# A Minibinder Interface on an Rha Family Regulator

The target is an Rha family transcriptional regulator from Enterobacteriaceae, and the sequence used may be just one domain of it. The binding site is mostly helical, with a loop near the N-terminus, and mixes hydrophobic side chains with arginines and glutamates. An 85-residue minibinder meets it with two helices.

Target sequence: MMLSTEIRMTSSEIAELTGKKHKNVIADCRTVFEALNLQSADFSADYIDAQKEFILDRDLTMTLVMGYSIPLRHRVARRLRELESLRGAMGMRVFEEVAA

Starting binder: SQMAINFLLVHMDEIRAGMNILRKKIKEMEKKEKDKKFKASKAFKNHLKALKIILDILQLIYDFLKKLLKKAIKIEKEKKAKENQ

All structures and effects here come from comparing computer predictions, not from measurements. Replacements are always in the binder, and each variant is judged against the reference, the best design so far.

## The target loop and the helices beside it

The first variant combines F7K, N46A and F64K. Put simply, it is predicted to stick to the target far less tightly. In the reference, binder F7 rests against target I7, R8, M9, R58 and T61, and binder F64 against target V65, M66, S69 and L72. Binder N46 only grazes target L86. The variant has no reliable pose, plausibly because charged lysines replace two well-packed rings.

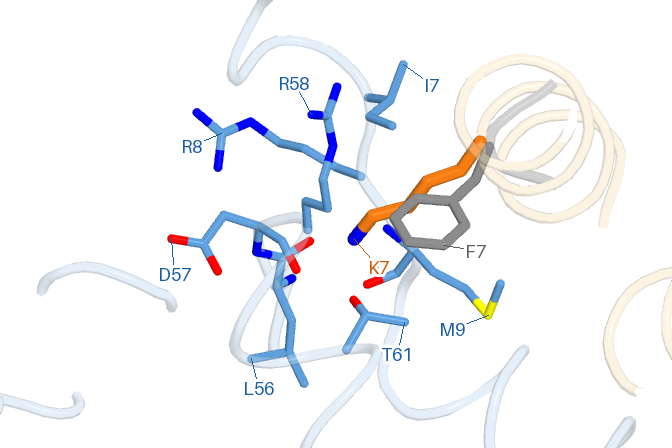
F7K overlaid on the reference pose near target I7, R8, M9 and R58, with the old side chain gray, the new one orange and target residues blue. Dashes in these pictures mark polar contacts in a single prediction; only those that persist from model to model count as bonds in the text.

With I53F, predicted engagement of the target wanes sharply. Binder I53 lies among target R79, E82, L83 and L86, whereas the phenylalanine variant cannot be placed with confidence. Both side chains are hydrophobic, so the difference probably lies in shape: a flat, rigid ring may fit less well than a compact branch.

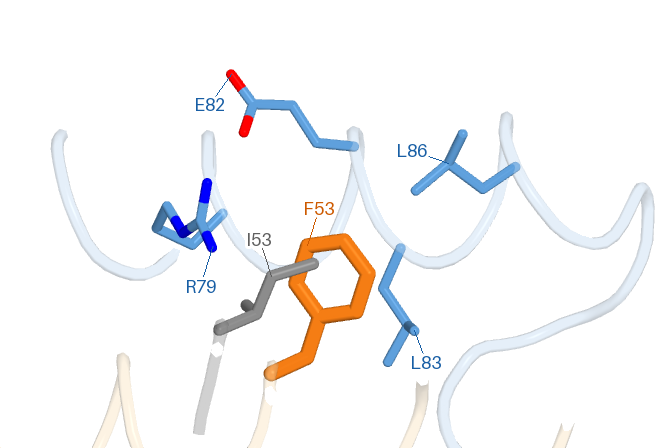
I53F with target R79, E82, L83 and L86.

I'd call H11L with K67E a winner for predicted binding. Binder H11 touches target R58 and M62, while leucine keeps only M62, a natural hydrophobic partner. Binder K67 sits near the like charge of target R75, and glutamate removes that repulsion without forming a steady contact. Binder M3 also gains target M9, and binder F7 gains target M62. Either replacement could be responsible, and both enter the reference.

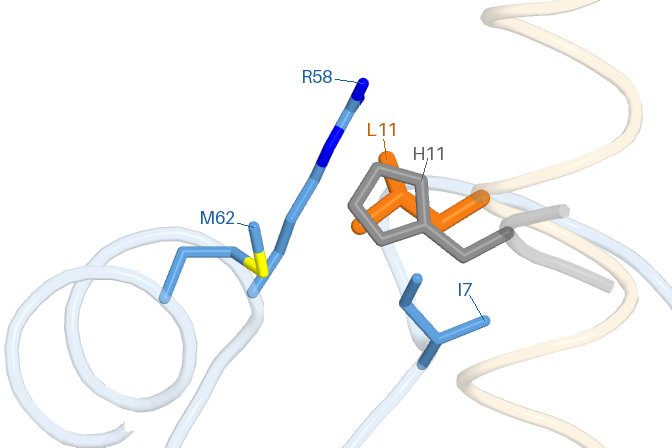
H11L with target I7, R58 and M62.

Together, F7L, L11A and L22F make the binder stick less tightly in the prediction. Binder L7 loses target M62, A11 hardly reaches it, and F22 gives up leucine's contact with target V98. Binder M3 also leaves target M9, and binder A4 loses its backbone hydrogen bond to target E13. Smaller side chains at 7 and 11 probably leave this patch underfilled.

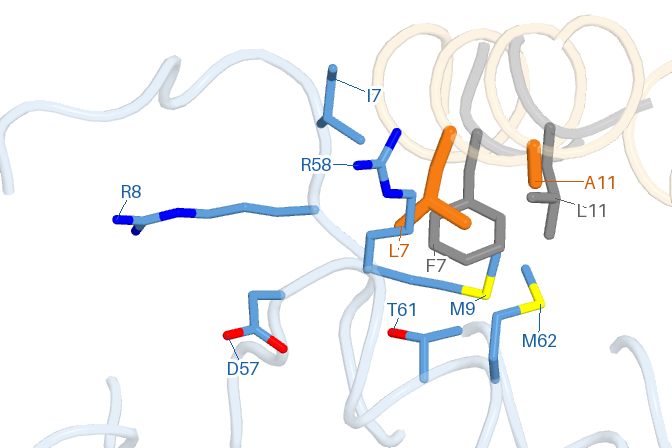
F7L and L11A with target I7, M9, R58 and M62.

## The flanks of the interface

Modelled engagement by the L60Y variant persists about unchanged. Binder L60 leans on target R75, and tyrosine adds target L72 while binder D56 gains a salt bridge to R75. However, binder L8, F64 and L68 lose target M9, M66 and V65, respectively. The gains and losses appear to cancel, and L60 stays.

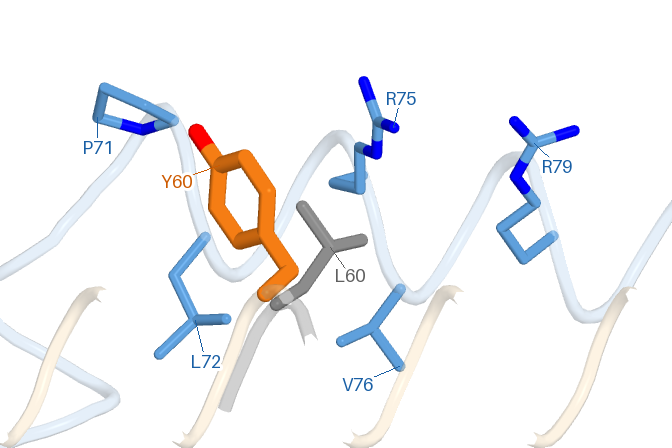
L60Y with target L72, R75 and R79.

I'd call F7R with K49V a heavy loser for predicted binding. The replacements remove the binder's ring from the target loop and the lysine that lies along target L86, and no dependable pose emerges. Arginine at 7 would bring positive charge close to target R8 and R58, a likely problem, though K49V may contribute.

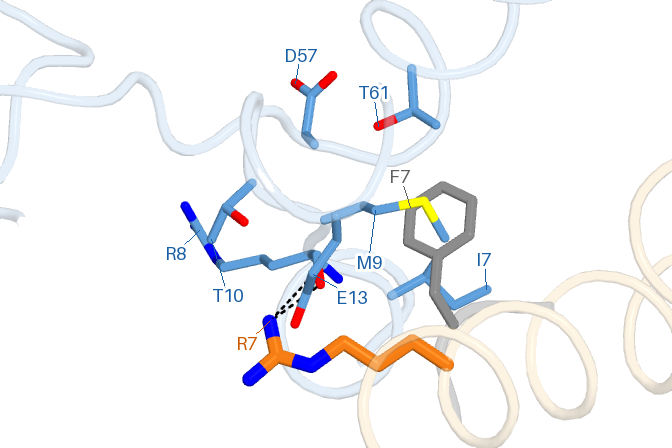
F7R with target I7, R8, M9 and T61.

Put simply, L22V is expected to leave the binder sticking much as before. The shorter valine loses leucine's contact with target V98, and binder M3 slips off target M9. Neither contact seems to matter much, and the reference keeps L22.

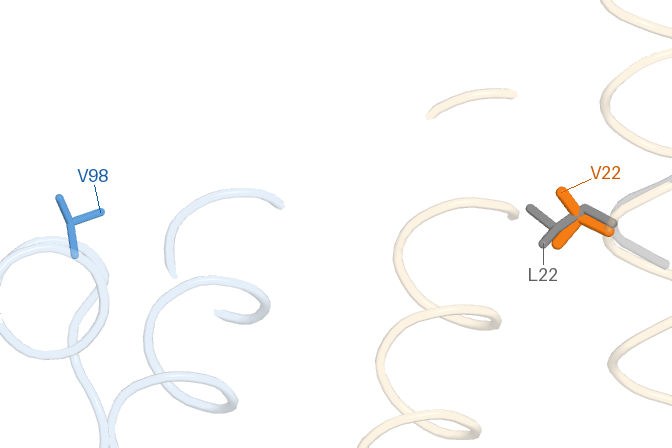
L22V with target V98.

With N46A alone, computed engagement intensifies. Binder N46 only brushes target L86, A89 and M90, but alanine settles against M90, and binder D56 gains packing against target R79. A small nonpolar group probably suits this surface better than an amide that prefers water. N46A joins the reference, and its presence in the first variant shows how a useful replacement can be masked by its companions.

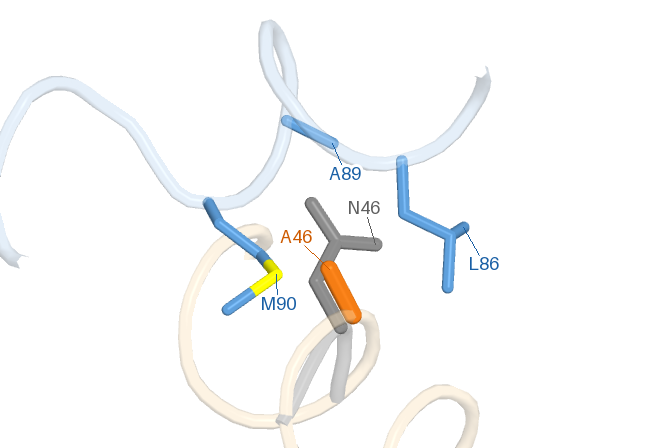
N46A with target L86, A89 and M90.

I'd call E76N neutral for predicted binding. Neither side chain at binder position 76 makes steady contact with the target. A salt bridge appears between binder K79 and target E16 without an evident benefit, and E76 stays.

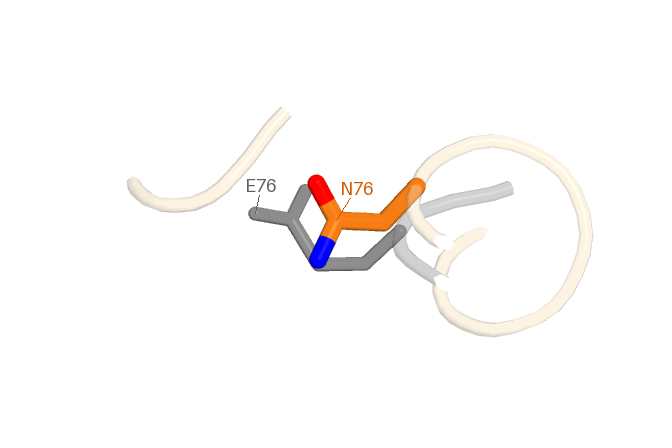
E76N, with no target residue close enough to be drawn.

## Around target M9, M62 and L17

By itself, F7L is predicted to make the binder stick less tightly. Leucine keeps target I7, R8, M9, R58 and T61 but misses M62. Binder A4 again loses its packing and hydrogen bond with target E13, and binder L68 leaves target L17. Hydrophobicity alone seems insufficient here: the broader ring may fill the site and help seat the first helix.

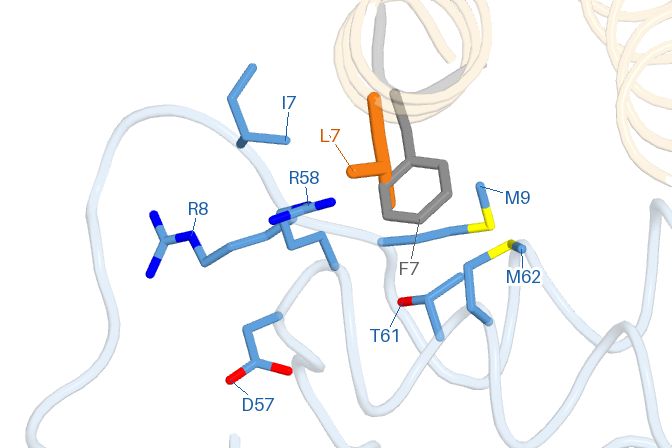
F7L with target I7, R8, M9, R58, T61 and M62.

For the variant carrying D13S, R16Q and L65F, modelled engagement intensifies. Binder positions 13 and 16 have no steady target contact before or after. Binder L65 touches target M62, and phenylalanine spans both M62 and M66, whose flexible, sulfur-bearing side chains suit aromatic rings. Binder K79 pairs with target E16, while binder F7 loses target M62 and binder L68 loses target V65. The new ring is the likeliest explanation, but it is not isolated here, and all three replacements enter the reference.

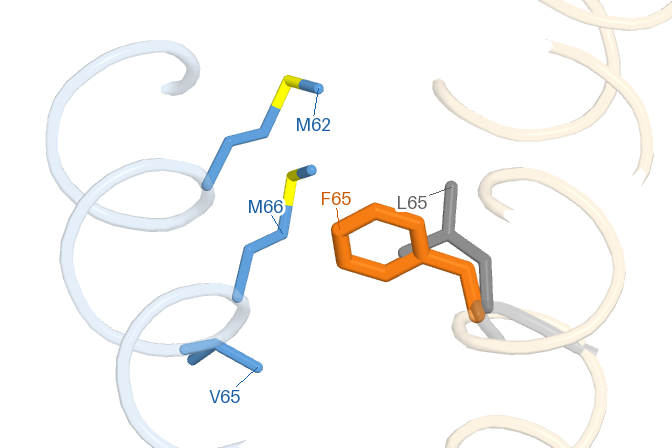
L65F with target M62, V65 and M66.

I'd call K71R neutral in the prediction. Binder K71 scarcely reaches target L17, whereas arginine lies against it and hydrogen-bonds to its backbone. Such a bond may do little more than replace one to water, so K71 stays.

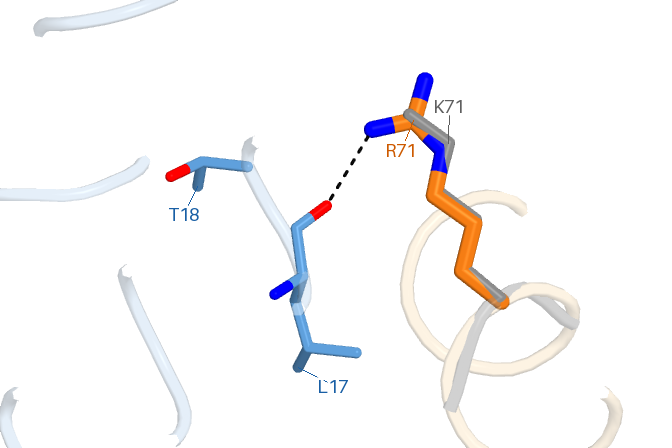
K71R with target L17 and T18.

Put simply, M3W, I61Y and F65D together are predicted to loosen the binder's grip greatly. In the reference, binder M3 touches target R8, binder I61 touches target M66, and binder F65 covers target M62 and M66. The variant yields no trustworthy pose. Burying aspartate against methionines should be costly, and the two bulkier replacements may add crowding.

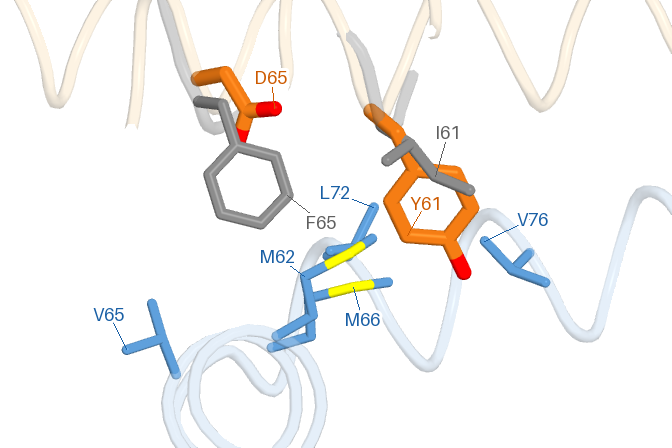
I61Y and F65D overlaid on the reference pose near target M62, V65, M66 and L72.

## The target helix from R79 to M90

With H47V and D56H, predicted engagement wanes steeply. Binder H47 rests on target M90, and binder D56 both packs and forms a salt bridge with target R79. The variant's placement is uncertain. Histidine cannot supply aspartate's negative charge, which is a plausible cause, but the two effects cannot be separated.

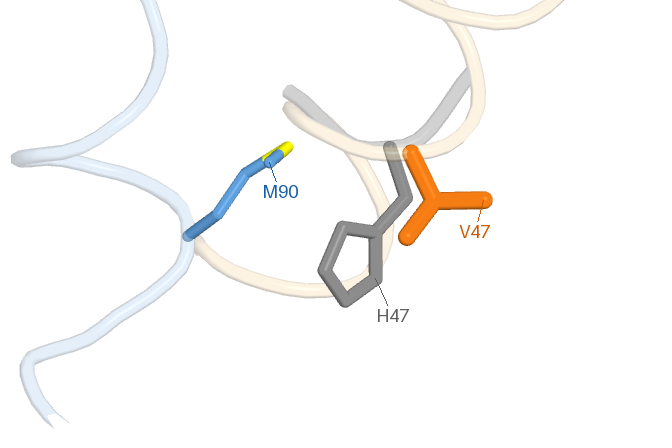
H47V overlaid on the reference pose beside target M90.

I'd call the combination of S1K, Q2V and I53Y a loser for computed binding. Binder S1 has a backbone hydrogen bond to target E13, which lysine trades for packing. V2 just grazes E13, where Q2 has no steady contact. Binder Y53 keeps isoleucine's contacts with target R79, E82 and L83 and adds L86. Binder M3 and I54 gain target T10 and L83, respectively, while binder H47 loses target M90. A ring can therefore be accommodated at 53, though neither aromatic variant improves on isoleucine. The contacts do not clearly explain this decline.

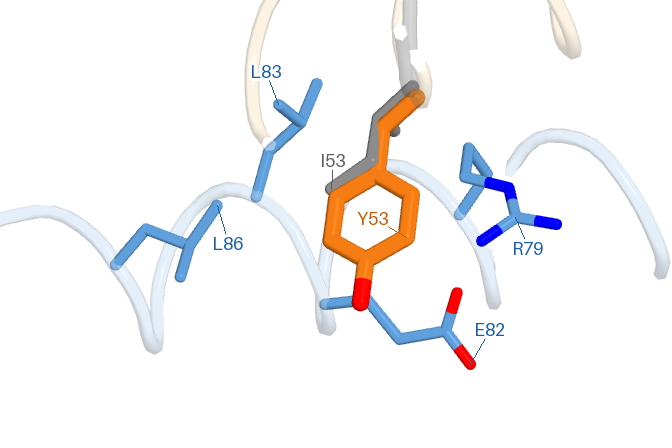
I53Y with target R79, E82, L83 and L86.

## The hydrophobic center and its polar border

F7L, E14V and F64I together are expected to make the binder stick much less tightly. Binder L7 keeps the ring's partners, yet binder A4 once more loses target E13. V14 gives up glutamate's hydrogen bond to target S4 and salt bridge to target R58. Binder I64 retains target L72 but loses V65, M66 and S69. New contacts with target L72 and R75 do not compensate. The drop exceeds that for F7L alone, suggesting that E14, F64 or both also matter.

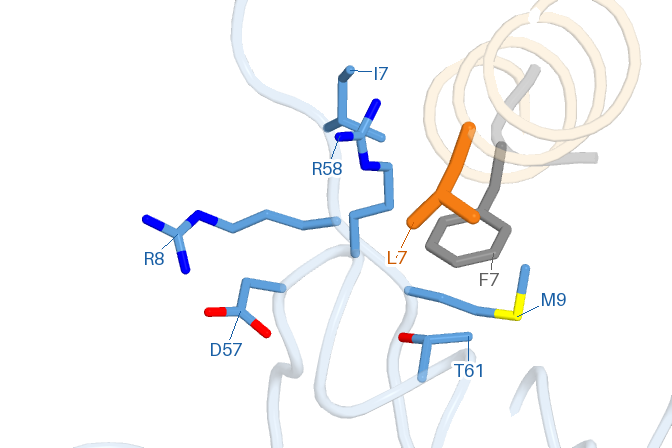
F7L with target I7, R8, M9, R58 and T61.

Modelled engagement by the F7N and F65L variant wanes markedly. Binder N7 touches target I7 and hydrogen-bonds to the backbone of target R8, but abandons M9, R58 and T61. Binder L65 keeps target M62 and loses M66, and the first helix sheds further contacts with target S4, R8 and M9. A new hydrogen bond appears to be poor compensation for so much lost packing.

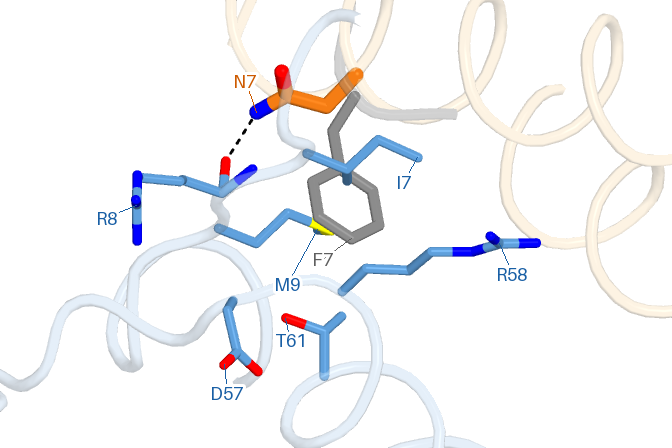
F7N with target I7, R8, M9, R58 and T61.

I'd call I57D with A72N a big loser for predicted binding. Binder I57 nestles among target V76, R79 and L80, while binder A72 only skims target L17. The variant has no convincing pose. Even with target R79 nearby, aspartate probably pays too much to shed its water beside valine and leucine, although A72N is not tested separately.

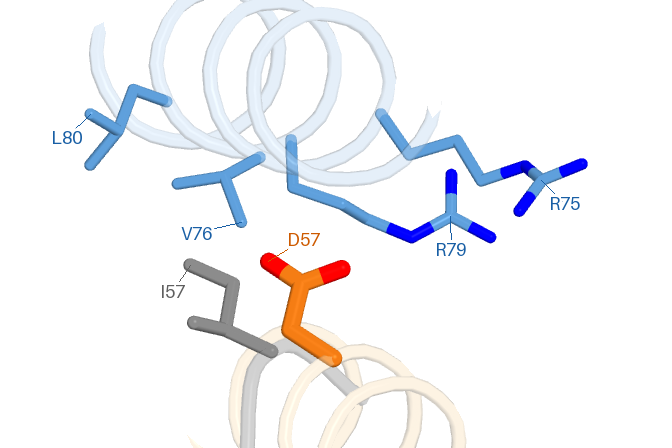
I57D overlaid on the reference pose near target R75, V76, R79 and L80.

Put simply, F65T is predicted to make the binder stick less tightly. Where binder F65 covers target M62 and M66, threonine only just reaches M62. Binder F7, I54 and L68 pick up contacts, while binder I57 loses target L80. This single replacement supports the inference that the methionine patch needs a large nonpolar partner, and F65 stays.

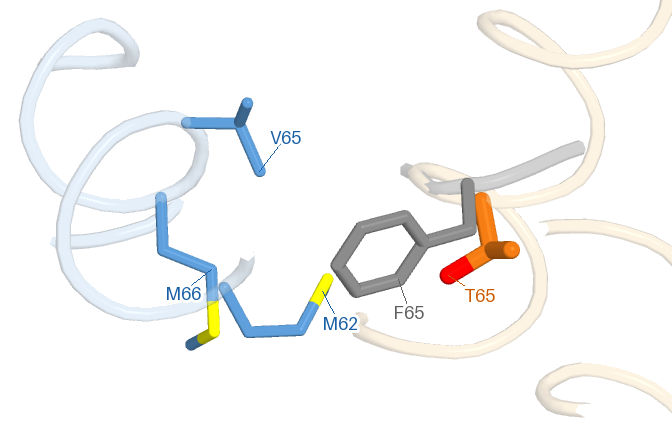
F65T with target M62, V65 and M66.

## What this target wants

The best design carries H11L, D13S, R16Q, N46A, L65F and K67E. It has a confidently modelled interface and is predicted to bind far better than the starting design.

Final binder: SQMAINFLLVLMSEIQAGMNILRKKIKEMEKKEKDKKFKASKAFKAHLKALKIILDILQLIYDFFKELLKKAIKIEKEKKAKENQ

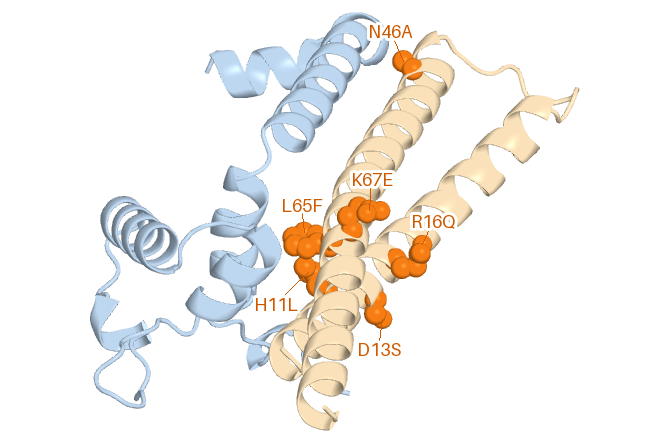
The final complex, with the target pale blue, the binder pale orange and side chains that differ from the start shown as orange spheres.

The predictions favor phenylalanine at binder position 7, against the target's I7 to M9 loop, and at 65, across target M62 and M66. With less direct evidence, they favor another at 64 and leucine at 11. Along the target helix from V76 to M90, they favor compact nonpolar side chains: isoleucine at binder positions 53 and 57, and alanine at 46.

Around these, the preferred design keeps binder E14 and D56 paired with target R58 and R79, and has no positive charge at 67 beside target R75, though none of these features is tested alone. The predictions argue against charged or small polar residues in the hydrophobic center, smaller side chains at 7 or 65, and aromatic rings at 53. The replacements tried at binder positions 22, 60, 71 and 76 make little predicted difference, even when they add contacts.